The target is the type II secretory pathway pseudopilin PulG from Streptococcus.

Target sequence: MTSLVLGEMDRSRTQMQESLHQQEILNVATMAVQTGQDHLAINGVEVRMVKHDNEISIYDGQNEVLHVTKN

Starting minibinder sequence: SLLRVRAIVEDEYGDIWEVEFNEPPATLPEVPAVIIDDDGNIHNLTFYLDPYGQVSDHDLDPGITLLSVTVEEIEEEEDPDN

Every structure and every effect on binding described here is predicted by computer, not measured.

What do D15->S and N22->S do to the starting binder? D15 lies in strand 2 and N22 in a loop, and neither has contacts to describe, since this design cannot be placed reliably on the target. Predicted affinity stays about the same. The variant with two serines has no dependable placement either, and the starting design remains the current lead.

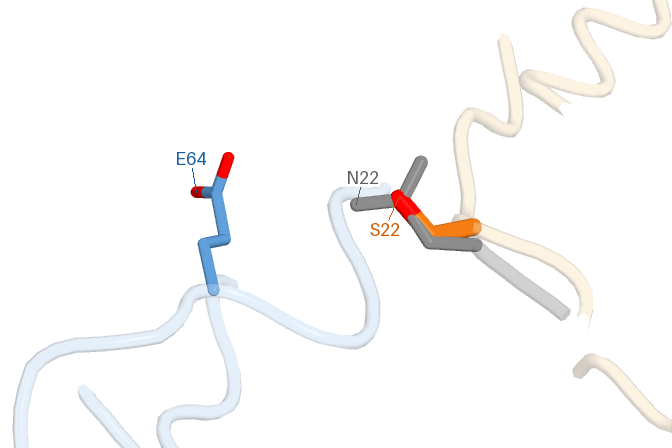
N22->S near target E64, with the old side chain in gray, the new one in orange and the target in blue. Only one of the repeated predictions is pictured each time, with dashes for its possible hydrogen bonds; the discussion ignores those that don't recur across predictions.

What happens with P24->V? This loop proline likewise has no contacts that can be assigned. Computed binding goes up, and the variant becomes the current lead. The binder now has a defined position on the target, although V24 makes no consistent contact itself. The benefit is probably indirect: valine restricts the backbone less than proline, which may let the loop take a more suitable shape.

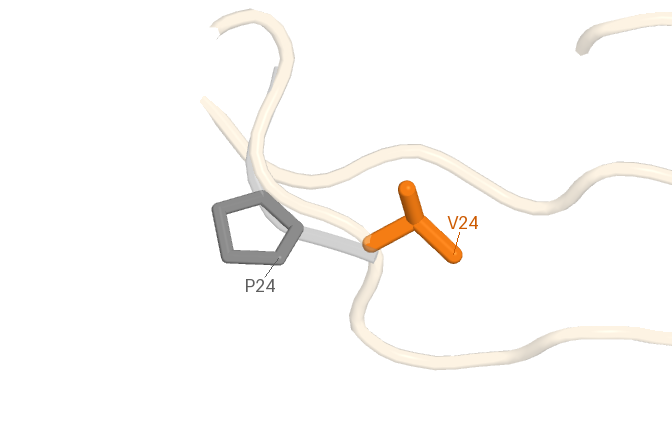
P24->V, with the old binder laid onto the new pose and no target residue near enough to draw.

Does E30->Q make a difference? The glutamate, in binder strand 3, only grazes target Q23. The modelled interaction is essentially unchanged, and the substitution is not kept. Glutamine grazes the same residue, so the charge at this peripheral position seems to matter little.

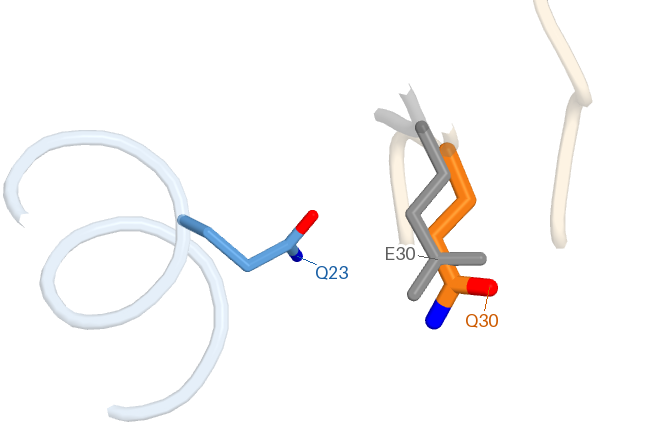
E30->Q beside target Q23.

How does the binder respond to W17->D with P32->Y? W17 in strand 2 rests against target V68 and K70, and P32 in strand 3 against target L26. Predicted affinity falls sharply, and both substitutions are discarded. The variant can no longer be placed with confidence. Putting a small, charged group where a large ring covered a valine is a plausible cause, but this round does not separate the two changes.

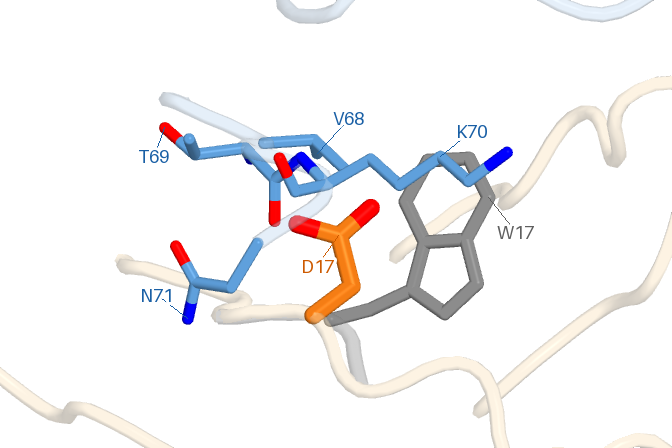
W17->D, with the variant laid onto the earlier design's pose, near target V68, T69, K70 and N71.

What about D15->Y and P25->W? Binder D15 lies against target K70 and forms a salt bridge with it, while loop residue P25 touches target Q22. Computed binding holds level, so the current lead stays. Y15 still touches K70, without the salt bridge. W25 spreads over target Q15, E18, S19 and Q22, with a backbone hydrogen bond to Q22. Other contacts appear too, though binder L28 loses target S19. A broader footprint does not by itself raise predicted affinity.

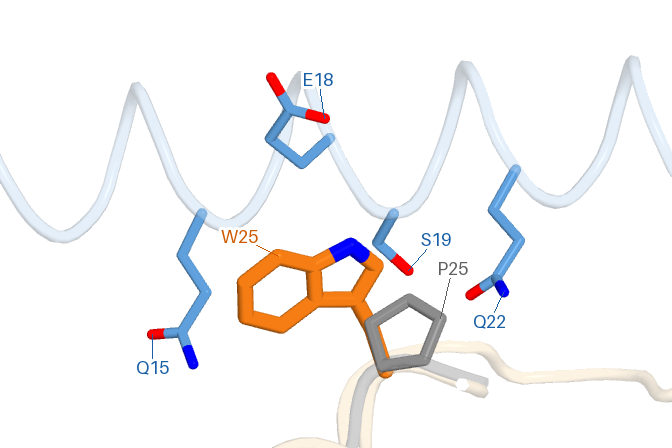
P25->W with target Q15, E18, S19 and Q22.

How do E20->M and P25->D fare? Binder E20, in strand 2, pairs its backbone with target H67 and sits near the like charge of target E64, and P25 touches target Q22. Predicted affinity hardly moves, and neither is kept. M20 preserves the backbone hydrogen bond, leans on H67 and removes the meeting of negative charges, but D25 creates another with target E18. The effects may cancel, or both may be small.

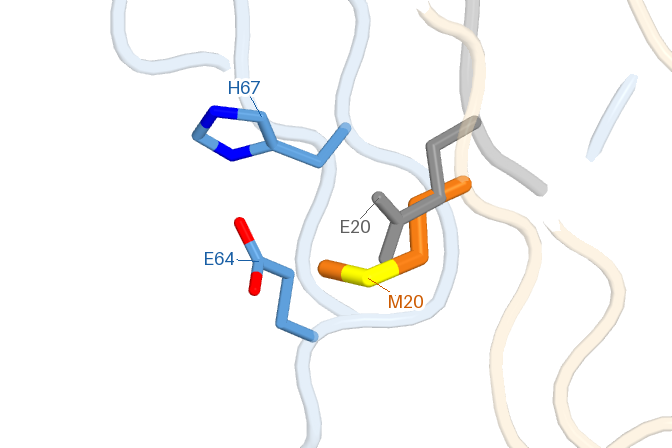
E20->M with target E64 and H67.

What follows from V19->R and L28->Q? V19 in binder strand 2 sits against target V68, and loop residue L28 against S19, Q22 and Q23 of the target helix. The modelled interaction gets much weaker, and the pair is dropped. No reliable bound arrangement remains. Both substitutions make a hydrophobic contact residue polar, and a long, charged arginine may be hard to fit against valine, but neither is tested alone.

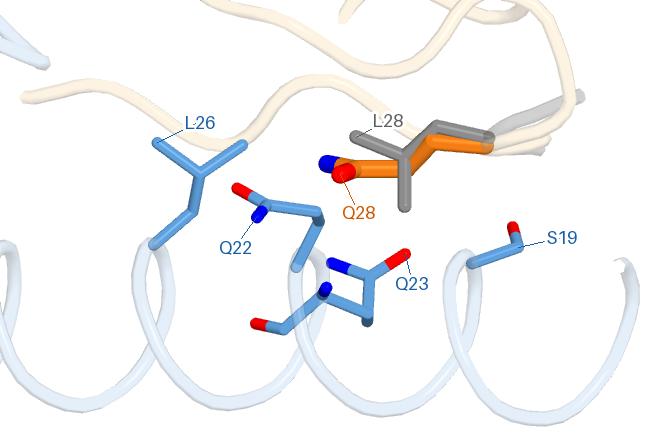
L28->Q, with the variant laid onto the earlier design's pose, near target S19, Q22, Q23 and L26.

What does E18->F do on its own? Binder E18, in strand 2, shares a backbone hydrogen bond with target T69. Computed binding is about the same, and the current lead is retained. F18 keeps that bond and adds contact with target N71, while binder V34 gains target Q34 and binder L28 loses target S19. This position seems to contribute mainly through its backbone.

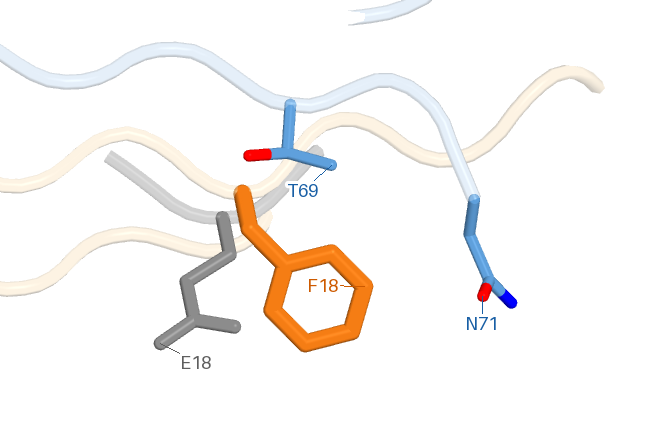
E18->F with target T69 and N71.

What is the effect of L28->G with V34->A? Binder L28 touches target S19, Q22 and Q23, and V34 in strand 3 touches target T30 and V33. Predicted affinity is little changed, and the pair is not adopted. G28 has no consistent contact, and A34 only brushes target L66 and V68. The binder shifts, losing contacts at P25 and P32 and the salt bridge from D38 to target K70. New contacts from binder E23, I36 and I42 may compensate.

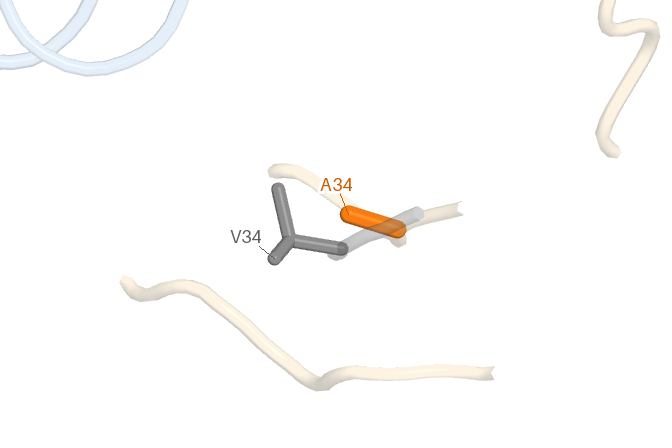
V34->A, with the old binder laid onto the new pose and no target residue near enough to draw.

Do D15->M and E18->I change anything? In binder strand 2, D15 has its salt bridge to target K70 and E18 its backbone bond to target T69. The modelled interaction is about as strong as before, so neither is carried forward. M15 touches K70 without pairing charges, and I18 keeps the backbone bond. Both positions appear to accept hydrophobic side chains without profiting from them.

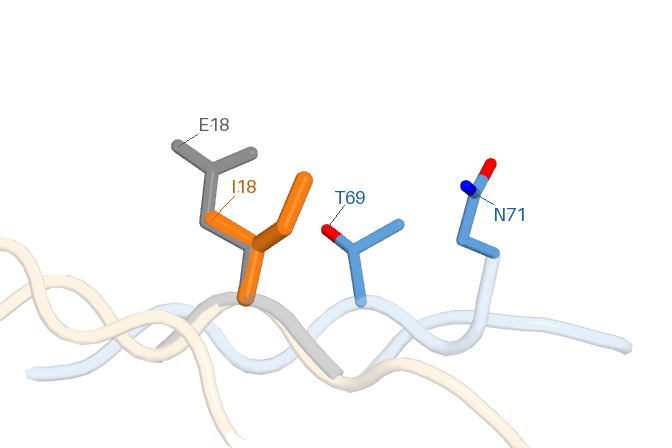
E18->I with target T69 and N71.

How does L28->I compare? The loop leucine lies against target S19, Q22 and Q23. Computed binding stays level, and leucine is retained. Isoleucine, just as large but branched nearer the backbone, keeps Q22 and Q23 and loses S19, which suggests that this particular contact is dispensable.

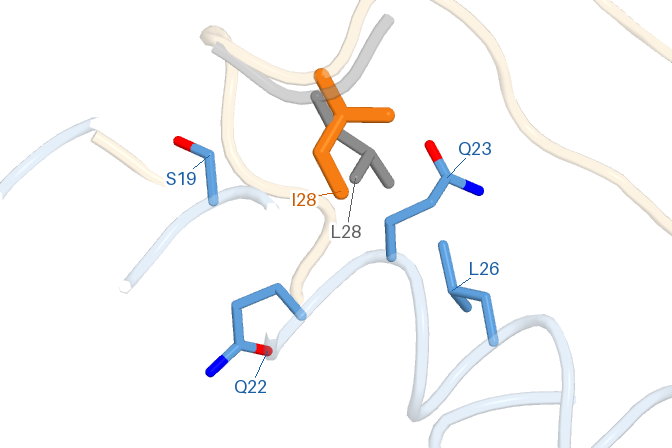
L28->I with target S19, Q22, Q23 and L26.

What does D15->V do alone? The aspartate both touches target K70 and pairs with its charge. Predicted affinity is essentially unchanged, and the current lead stands. Valine keeps the contact but cannot form the salt bridge. With no second substitution involved, this suggests that the bridge adds little, perhaps because water competes for both charges.

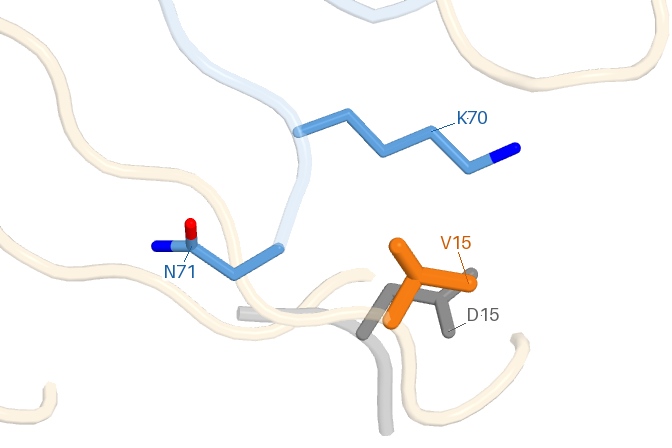
D15->V with target K70 and N71.

What comes of P25->L and P29->S? Both are binder loop prolines, with P25 touching target Q22 and P29 just brushing target Q23. The pair is predicted to improve binding, and both join V24 in the current lead. L25 lies against target E18 and Q22, while S29 has no consistent contact. Binder L25 and E23 each gain a backbone hydrogen bond to Q22, and binder P32 reaches target T30. A less constrained loop may fit the helix better, though the credit belongs to the pair.

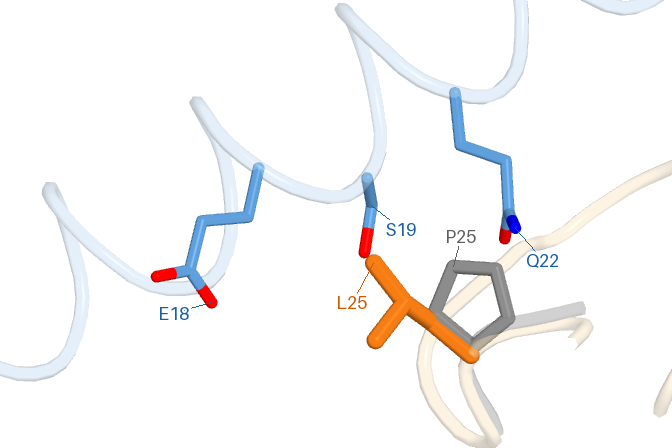
P25->L with target E18, S19 and Q22.

What happens with D15->N and S29->P? Binder D15 forms the salt bridge with target K70, and S29 has no regular partner on the target. Computed binding goes down, and both are rejected. N15 touches K70 without the bridge, and P29 makes no lasting contact. Binder E23 and L25 lose their backbone bonds to target Q22, and L25 no longer rests on it. Since other replacements of D15 are tolerated, proline may be reshaping the loop, but that is not tested separately.

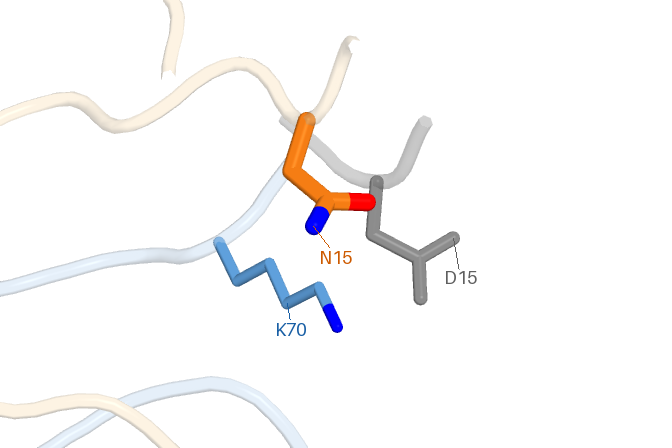
D15->N beside target K70.

How does W17->F fare? The strand 2 tryptophan covers target V68 and K70. The modelled interaction is about equally strong, and tryptophan stays. Phenylalanine keeps K70 but loses V68, while binder I36 gains contact with target I56. A smaller aromatic ring seems sufficient here.

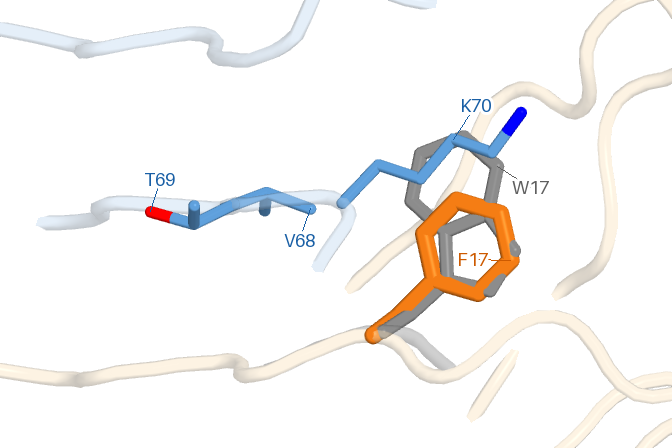
W17->F with target V68, T69 and K70.

What do N22->P and I42->P bring? Binder loop residue N22 hydrogen bonds to the backbone of target E64 and V65, and I42 in strand 4 rests on target Q34. Predicted affinity rises, and both enter the current lead. P22 gives up those hydrogen bonds and lies against E64 and V65, while P42 only grazes Q34. Proline may hold the backbone in a shape suited to binding, but the contacts alone do not explain the gain, and either substitution could be responsible.

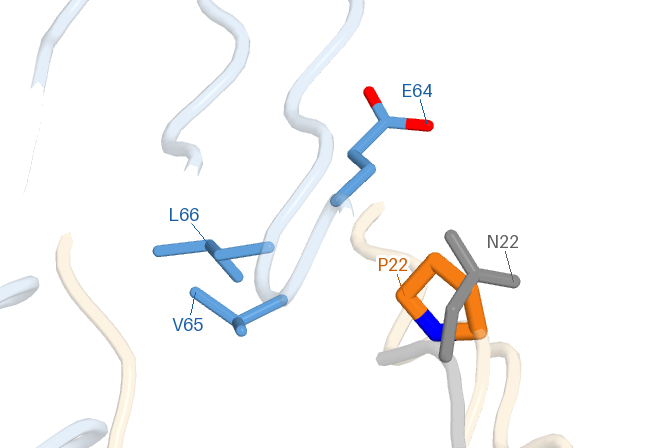
N22->P with target E64, V65 and L66.

What about P32->Y with V34->L? In binder strand 3, P32 touches target L26 and T30, and V34 touches target T30, V33 and Q34. Computed binding barely changes, and the pair is not kept. Y32 hydrogen bonds to target Q23 and lies against L26 and N27, and L34 keeps the valine's partners. Among changes elsewhere, binder F21 gains target L26 and binder N44 loses its hydrogen bond to Q34. The helix seems to have room for larger neighbours without favoring them.

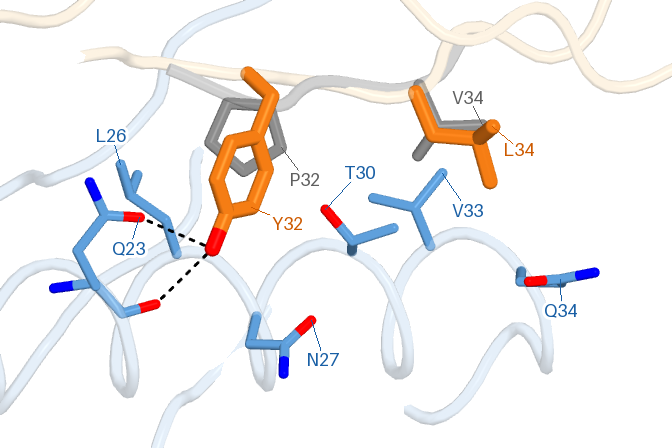
P32->Y and V34->L with target Q23, L26, N27, T30, V33 and Q34.

How does the binder respond to E18->R and E23->P? Binder E18 pairs its backbone with target T69, and loop residue E23 has a backbone hydrogen bond to target Q22. The pair is predicted to impair binding greatly, and it is discarded. Both bonds survive, and although binder I16 stops resting on target N71, binder V24, I35 and I36 gain contacts. These changes do not explain the drop, which could come from the reversed charge, the stiffer loop or both.

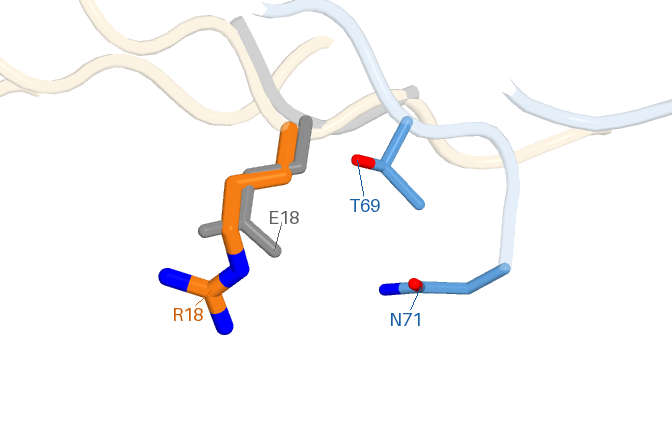
E18->R with target T69 and N71.

The best design overall carries N22->P, P24->V, P25->L, P29->S and I42->P. Its interface is modelled with confidence, and its predicted binding is far better than that of the starting design.

Its sequence: SLLRVRAIVEDEYGDIWEVEFPEVLATLSEVPAVIIDDDGNPHNLTFYLDPYGQVSDHDLDPGITLLSVTVEEIEEEEDPDN

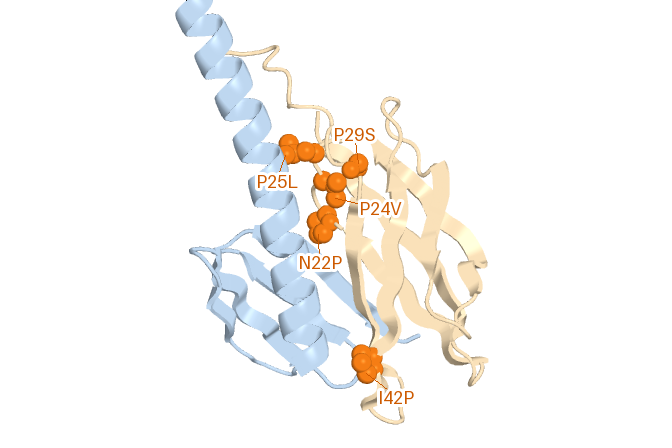
The whole final complex, with the target in pale blue, the binder in pale orange and the side chains that differ from the start as orange spheres.

The predictions favor a binder that pairs with the target's terminal strand while covering its helix. Binder I16, E18 and E20 supply backbone hydrogen bonds to target N71, T69 and H67. Between and beside them, an aromatic residue at 17 and hydrophobic V19 and F21 meet target K70, V68 and L66. Binder D15 and D38 form salt bridges with K70, although position 15 does about as well uncharged.

Against the helix, the favored surface is mostly nonpolar: binder L25 and L28 around target Q22, and binder P32, V34 and I36 along target L26, T30, V33 and Q34. Binder T27 and N44 add hydrogen bonds to target S19 and Q34. The predictions also favor valine over proline at 24, the pairing of P22 with P42, and L25 with S29 in a loop that makes backbone hydrogen bonds to target Q22.

The combinations to avoid are those that put charge into the hydrophobic contacts at 17 or 19 (W17->D with P32->Y, and V19->R with L28->Q), along with E18->R with E23->P and, less severely, D15->N with S29->P. Each warning applies to the pair, since none of these substitutions is tested alone.